# Binding a helical face of aminoglycoside N(6')-acetyltransferase type 1

A tyrosine, offering both an aromatic ring and a hydroxyl group, is the most distinctive residue of a largely helical site on aminoglycoside N(6')-acetyltransferase type 1 from the Terrabacteria group. The binder is a 76-residue miniprotein built around two helices. All structures and effects on binding described here are a prediction model's presumably sensible estimates, and none has been measured.

Target sequence: MSIVKADASNLKEWVQLSAKLFTDESFDELYKAYADFLITQKEIGFLYRRNNRSVAFINVSIRHDYVNGTDTSPVVFIEALYVLPQYRQQGIARELLSQAEQFAKESGVAQLASDCLLQNTNSELFHKSCGFEEKERVICFVKNVNRGFGLSESDE

Starting binder: QRKFRFRRKMTKEEKEEAEMLFNLVVALMYILDELDEDDEEDQKIKEILLKLIEKLQKKLREKRSQEEEEEFERRV

Substitutions are always in the binder, and each variant is made from the running best and compared with it. The starting design has no reliably modelled position on the target, so its contacts cannot be assigned.

## The binder's loop and helices

The first variant, p.Arg7Thr, exchanges a long, positively charged loop residue for a small polar one. Predicted binding is about the same, and the substitution is not kept. The binder's placement remains uncertain.

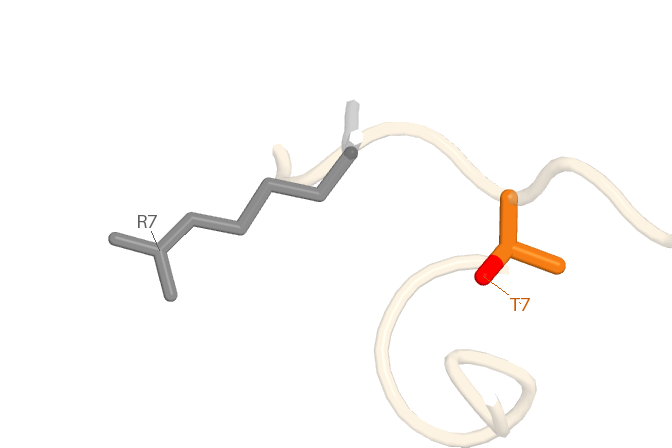
Close-up of p.Arg7Thr with the old binder laid onto the new pose, the old side chain gray and the new one orange; target residues, blue in the close-ups, are too distant to appear. In every panel, a dashed line is a polar contact in that particular model; some don't hold up in repeat predictions, and the text doesn't count them.

In helix 2, p.Ile53Val and p.Leu60Val shorten two hydrophobic side chains that have no assigned partners. The variant is predicted to bind worse and is dropped. It has no dependable pose, though valine's smaller surface and weaker preference for helices could both contribute.

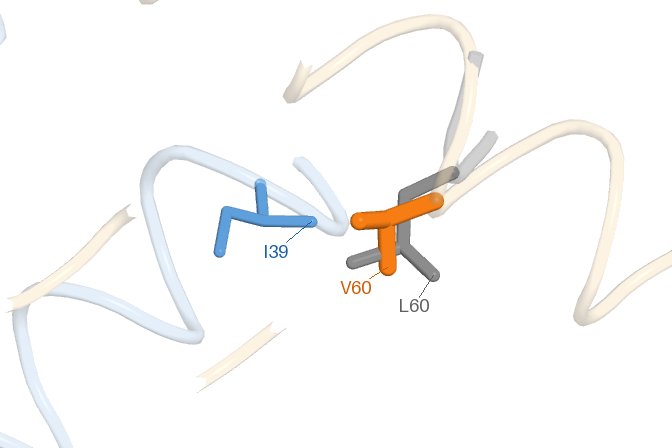
Close-up of p.Leu60Val with target Ile39.

The pair p.Phe22His and p.Leu50Asn makes one hydrophobic position in each helix polar, again without known contacts. Together they are expected to hurt, so neither stays. The pose is still unresolved; the loss of nonpolar surface is a plausible cause.

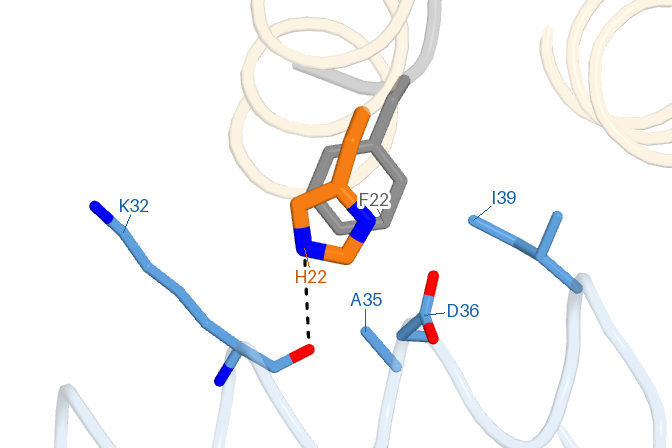
Close-up of p.Phe22His with target Lys32, Ala35, Asp36 and Ile39.

Within helix 1, p.Phe22Ala removes an aromatic ring while p.Asp33Tyr introduces one, both at positions whose partners are undefined. No real change in binding is predicted, and the starting design remains the running best. With neither design reliably placed, the tie says little about either position.

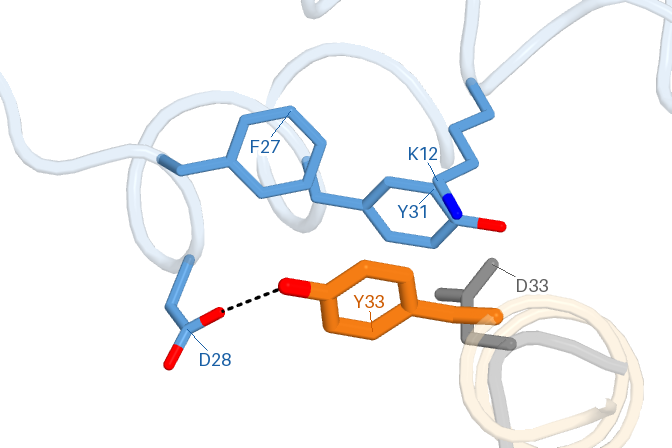
Close-up of p.Asp33Tyr with target Lys12, Phe27, Asp28 and Tyr31, the old binder laid onto the new pose.

The substitution p.Met20Arg puts a positive charge in helix 1, replacing a methionine with no assigned contact. This variant is predicted to bind better and becomes the running best. The binder now has a definable pose, yet its Arg20 makes no lasting contact with the target. The effect may be indirect, perhaps through removing a competing hydrophobic patch.

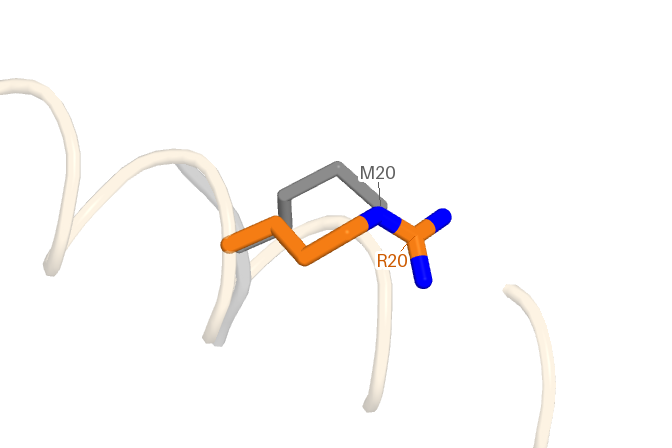
Close-up of p.Met20Arg, with no target residue near enough to draw.

## The surfaces around target Ile39 and Ala8

Binder Val25 only grazes target Ile39, and binder Gln43 has no consistent partner. Combining p.Val25Ile with p.Gln43Ala is expected to help, and both are carried forward. The contacts do not explain the gain, since the isoleucine still just brushes Ile39 and the alanine makes no stable contact. Both residues suit a helix better than their predecessors, but neither can be credited separately.

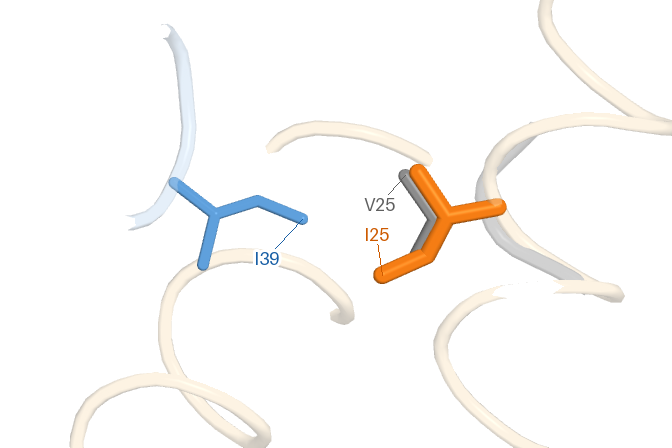
Close-up of p.Val25Ile with target Ile39.

The substitution p.Leu50Trp enlarges a helix 2 side chain that rests against the target's loop residues Ala8 and Ser9. The variant is predicted to bind far worse and is discarded. It loses its defined pose, which suggests that the bulky indole cannot fit where leucine lies close to the loop.

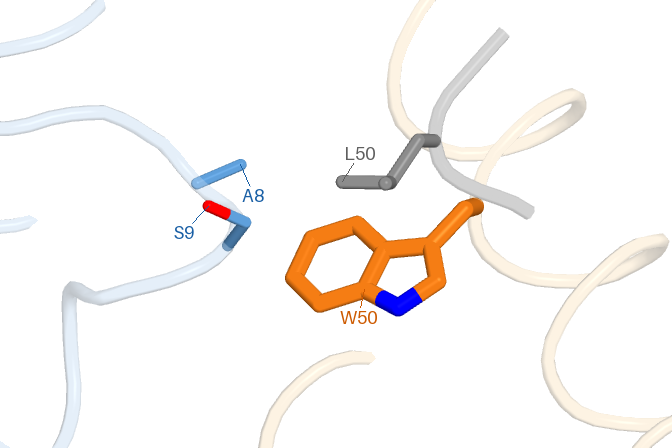
Close-up of p.Leu50Trp with target Ala8 and Ser9.

The next variant joins p.Arg7Leu, at a loop position without a regular partner, to p.Arg61Gln. Binder Arg61 hydrogen-bonds to the backbone of target Leu38 and Ile39 and also lies against Ile39. The pair is expected to hurt and is not retained. Binder Leu7 forms no persistent contact, while Gln61 keeps the Ile39 interactions but loses the bond to Leu38. Arginine's reach and charge may better suit backbone carbonyls near a helix end, although its role is not isolated.

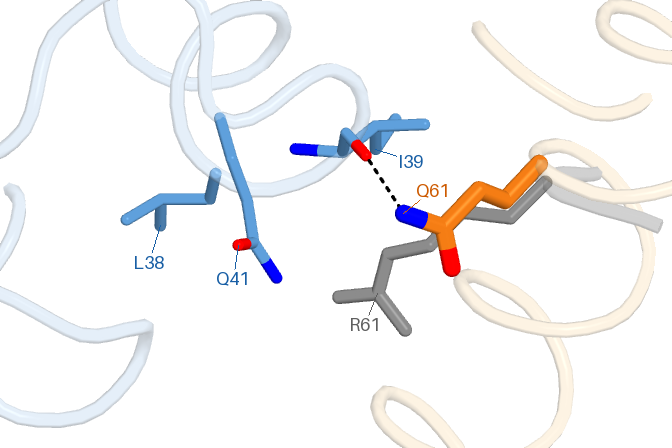
Close-up of p.Arg61Gln with target Leu38, Ile39 and Gln41.

Three substitutions then come together: p.Met29Trp, p.Gln57Trp and p.Arg61Gln. Binder Met29 nestles against target Leu11, Tyr31 and Ala35, with a backbone hydrogen bond to Tyr31; binder Gln57 touches Ile39, and Arg61 grips Leu38 and Ile39 as before. Much worse binding is predicted, and all three are dropped. No reliable pose survives. Crowding by the tryptophans is a reasonable inference, but the blame cannot be divided.

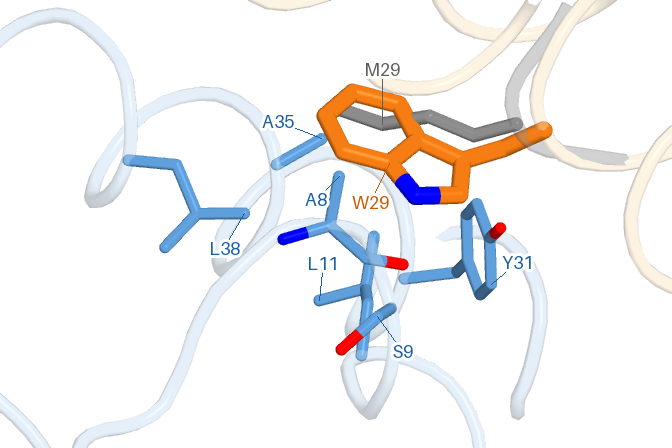
Close-up of p.Met29Trp with target Ala8, Ser9, Leu11, Tyr31, Ala35 and Leu38, the variant laid onto the earlier design's pose.

The substitution p.Leu32Val trims a helix 1 residue that sits against target Ala8. It is expected neither to help nor to hurt, and the running best stands. The valine scarcely reaches Ala8, so this contact appears to contribute little.

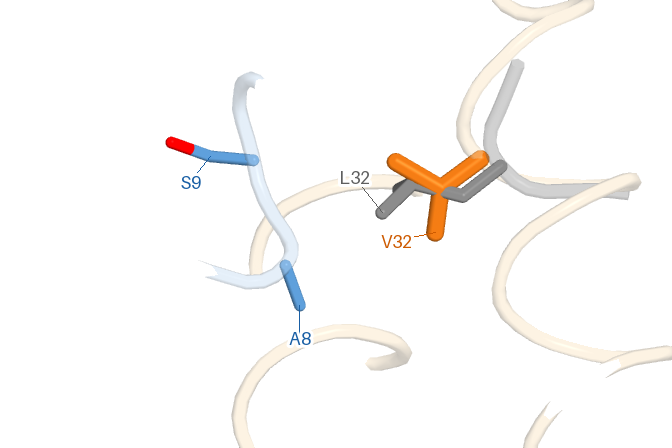
Close-up of p.Leu32Val with target Ala8 and Ser9.

With p.Gln57Met, the polar amide of a helix 2 residue leaning on target Ile39 gives way to a thioether. The design is predicted to bind better, and the methionine is kept. It covers target Leu38 as well as Ile39. A flexible, nonpolar chain probably matches these aliphatic residues better than an amide, which is costly to remove from water.

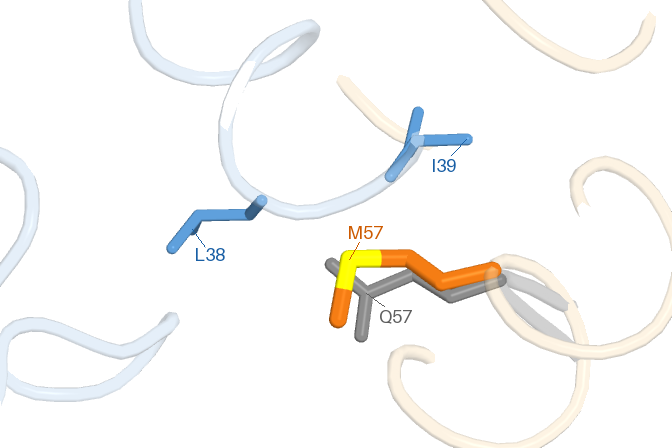
Close-up of p.Gln57Met with target Leu38 and Ile39.

## Target Tyr31 and the margins of the interface

The substitution p.Met29Thr places a short, branched residue where methionine spans target Leu11, Tyr31 and Ala35. This is expected to hurt, so methionine stays. Threonine touches Leu11 and hydrogen-bonds to Tyr31, but no longer packs against Tyr31 or Ala35. Nearby, binder Asp33 trades its hydrogen bond to Tyr31 for a salt bridge with target Lys12. The polar interactions apparently fail to repay the lost packing.

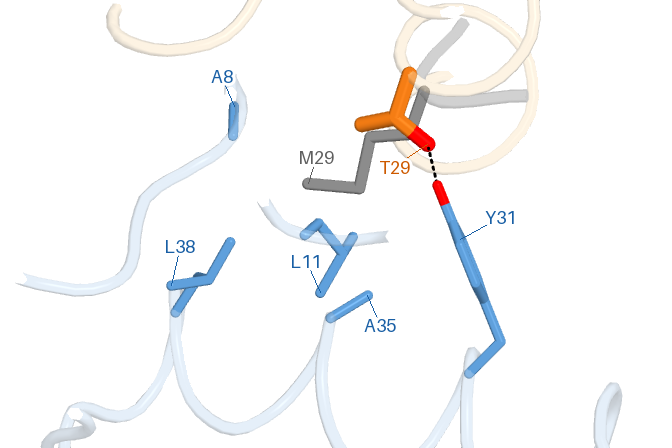
Close-up of p.Met29Thr with target Ala8, Leu11, Tyr31, Ala35 and Leu38.

Another variant combines p.Leu32Val, at the contact with target Ala8, with p.Lys46Arg and p.Lys58Asn, which replace helix 2 lysines lacking steady partners. It is predicted to bind better, and all three enter the running best. Binder Val32 hardly meets Ala8 and Asn58 stays unengaged, but Arg46 forms a hydrogen bond to the backbone of target Ser9. That bond is the likeliest explanation, given that p.Leu32Val alone was neutral, though the arginine is never tested alone.

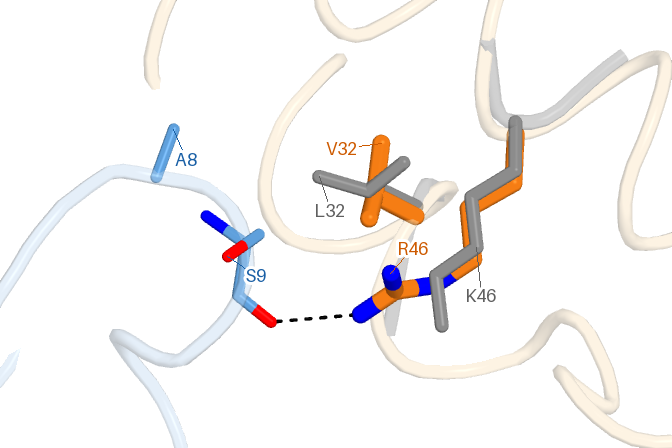
Close-up of p.Leu32Val and p.Lys46Arg with target Ala8 and Ser9.

Binder Tyr30, in helix 1, hydrogen-bonds to target Asp28 and packs against target Tyr31. Replacing it through p.Tyr30Asp is expected to hurt greatly, and the tyrosine is retained. The aspartate hydrogen-bonds to Tyr31, but both original interactions disappear, as does the packing of binder Asp33 on Tyr31. The likely costs are a missing aromatic ring and a negative charge brought near Asp28.

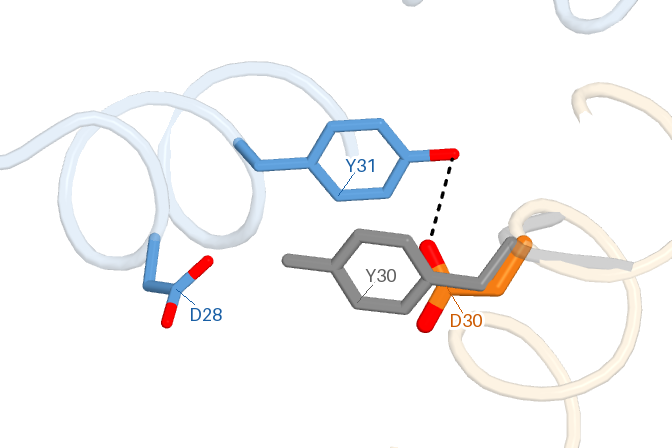
Close-up of p.Tyr30Asp with target Asp28 and Tyr31.

The pairing of p.Met29Thr with p.Glu34Asp alters the methionine lying among target Leu11, Tyr31 and Ala35 and shortens a helix 1 glutamate with no stable contact. The variant is predicted to bind worse and is set aside. Binder Thr29 again keeps only its Leu11 packing and a hydrogen bond to Tyr31, Asp34 finds no partner, and Asp33 ceases to pack on Tyr31. The earlier result suggests that the threonine suffices to explain the decline.

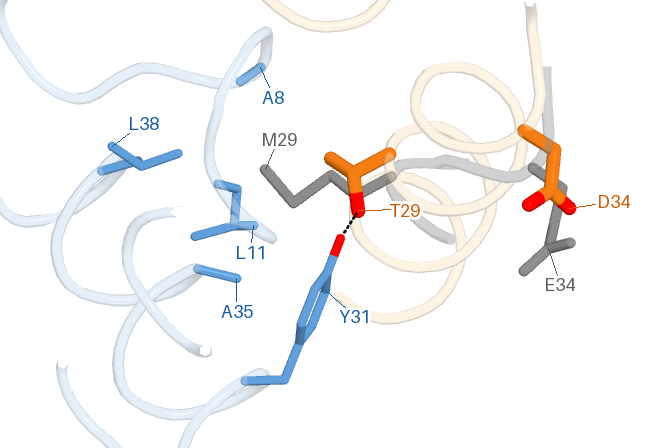
Close-up of p.Met29Thr and p.Glu34Asp with target Ala8, Leu11, Tyr31, Ala35 and Leu38.

Near the end of helix 2, p.Phe72Trp enlarges an aromatic residue that does not regularly meet the target. Binding is predicted to be essentially unchanged, and the substitution is not adopted. The tryptophan is equally uninvolved, presumably because the position lies outside the interface.

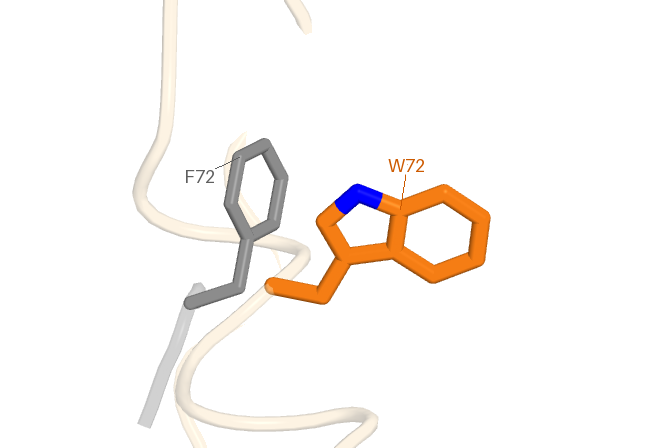
Close-up of p.Phe72Trp, the old binder laid onto the new pose, with no target residue in drawing range.

In p.Tyr30Asp with p.Glu67Gln, the tyrosine that engages target Asp28 and Tyr31 is replaced alongside a helix 2 glutamate without a settled partner. This variant is predicted to bind far worse and is rejected. Binder Asp30 makes only glancing contact with Tyr31, and Gln67 gains no partner. Losing the tyrosine probably accounts for the result, as it does when changed alone.

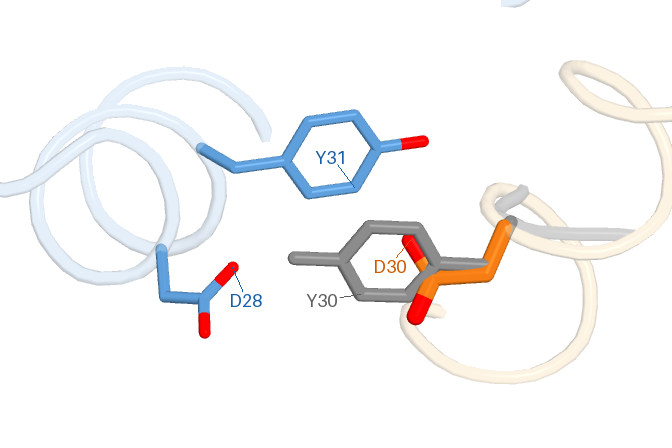
Close-up of p.Tyr30Asp with target Asp28 and Tyr31.

## The interface as a whole

The overall best design carries p.Met20Arg, p.Val25Ile, p.Leu32Val, p.Gln43Ala, p.Lys46Arg, p.Gln57Met and p.Lys58Asn. It is predicted to bind far better than the start, with a confidently modelled interface.

Final binder: QRKFRFRRKMTKEEKEEAERLFNLIVALMYIVDELDEDDEEDAKIREILLKLIEKLMNKLREKRSQEEEEEFERRV

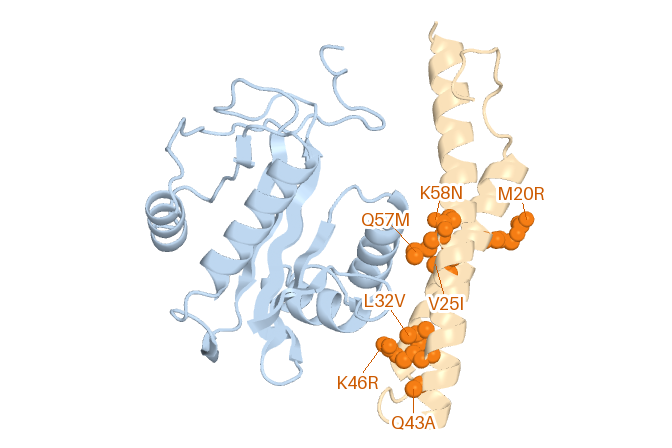
The final complex, with the target pale blue, the binder pale orange and side chains that differ from the start as orange spheres.

Around target Tyr31, the predictions favor a long, flexible hydrophobic residue at binder position 29 and a tyrosine at 30, whose hydroxyl can reach target Asp28. Binder Val26 and Asp33 also lie against Tyr31, while Phe22 covers target Lys32, Ala35, Asp36 and Ile39, although none of these three is tested alone.

Along helix 2, the predictions favor methionine at 57 over target Leu38 and Ile39, supported by binder Leu60, and leucine at 50 against target Ala8 and Ser9. Arginines supply the polar contacts: binder Arg46 and Arg61 reach the target's backbone, and Arg64 forms a salt bridge with target Asp36. Evidence for the first two comes from combined substitutions, and the third is never varied.

The predictions disfavor threonine at 29, aspartate at 30 and tryptophan at 50, and, less certainly, tryptophan at 29 or 57. Overall they favor closely fitting nonpolar and aromatic side chains, bordered by long hydrogen-bond donors.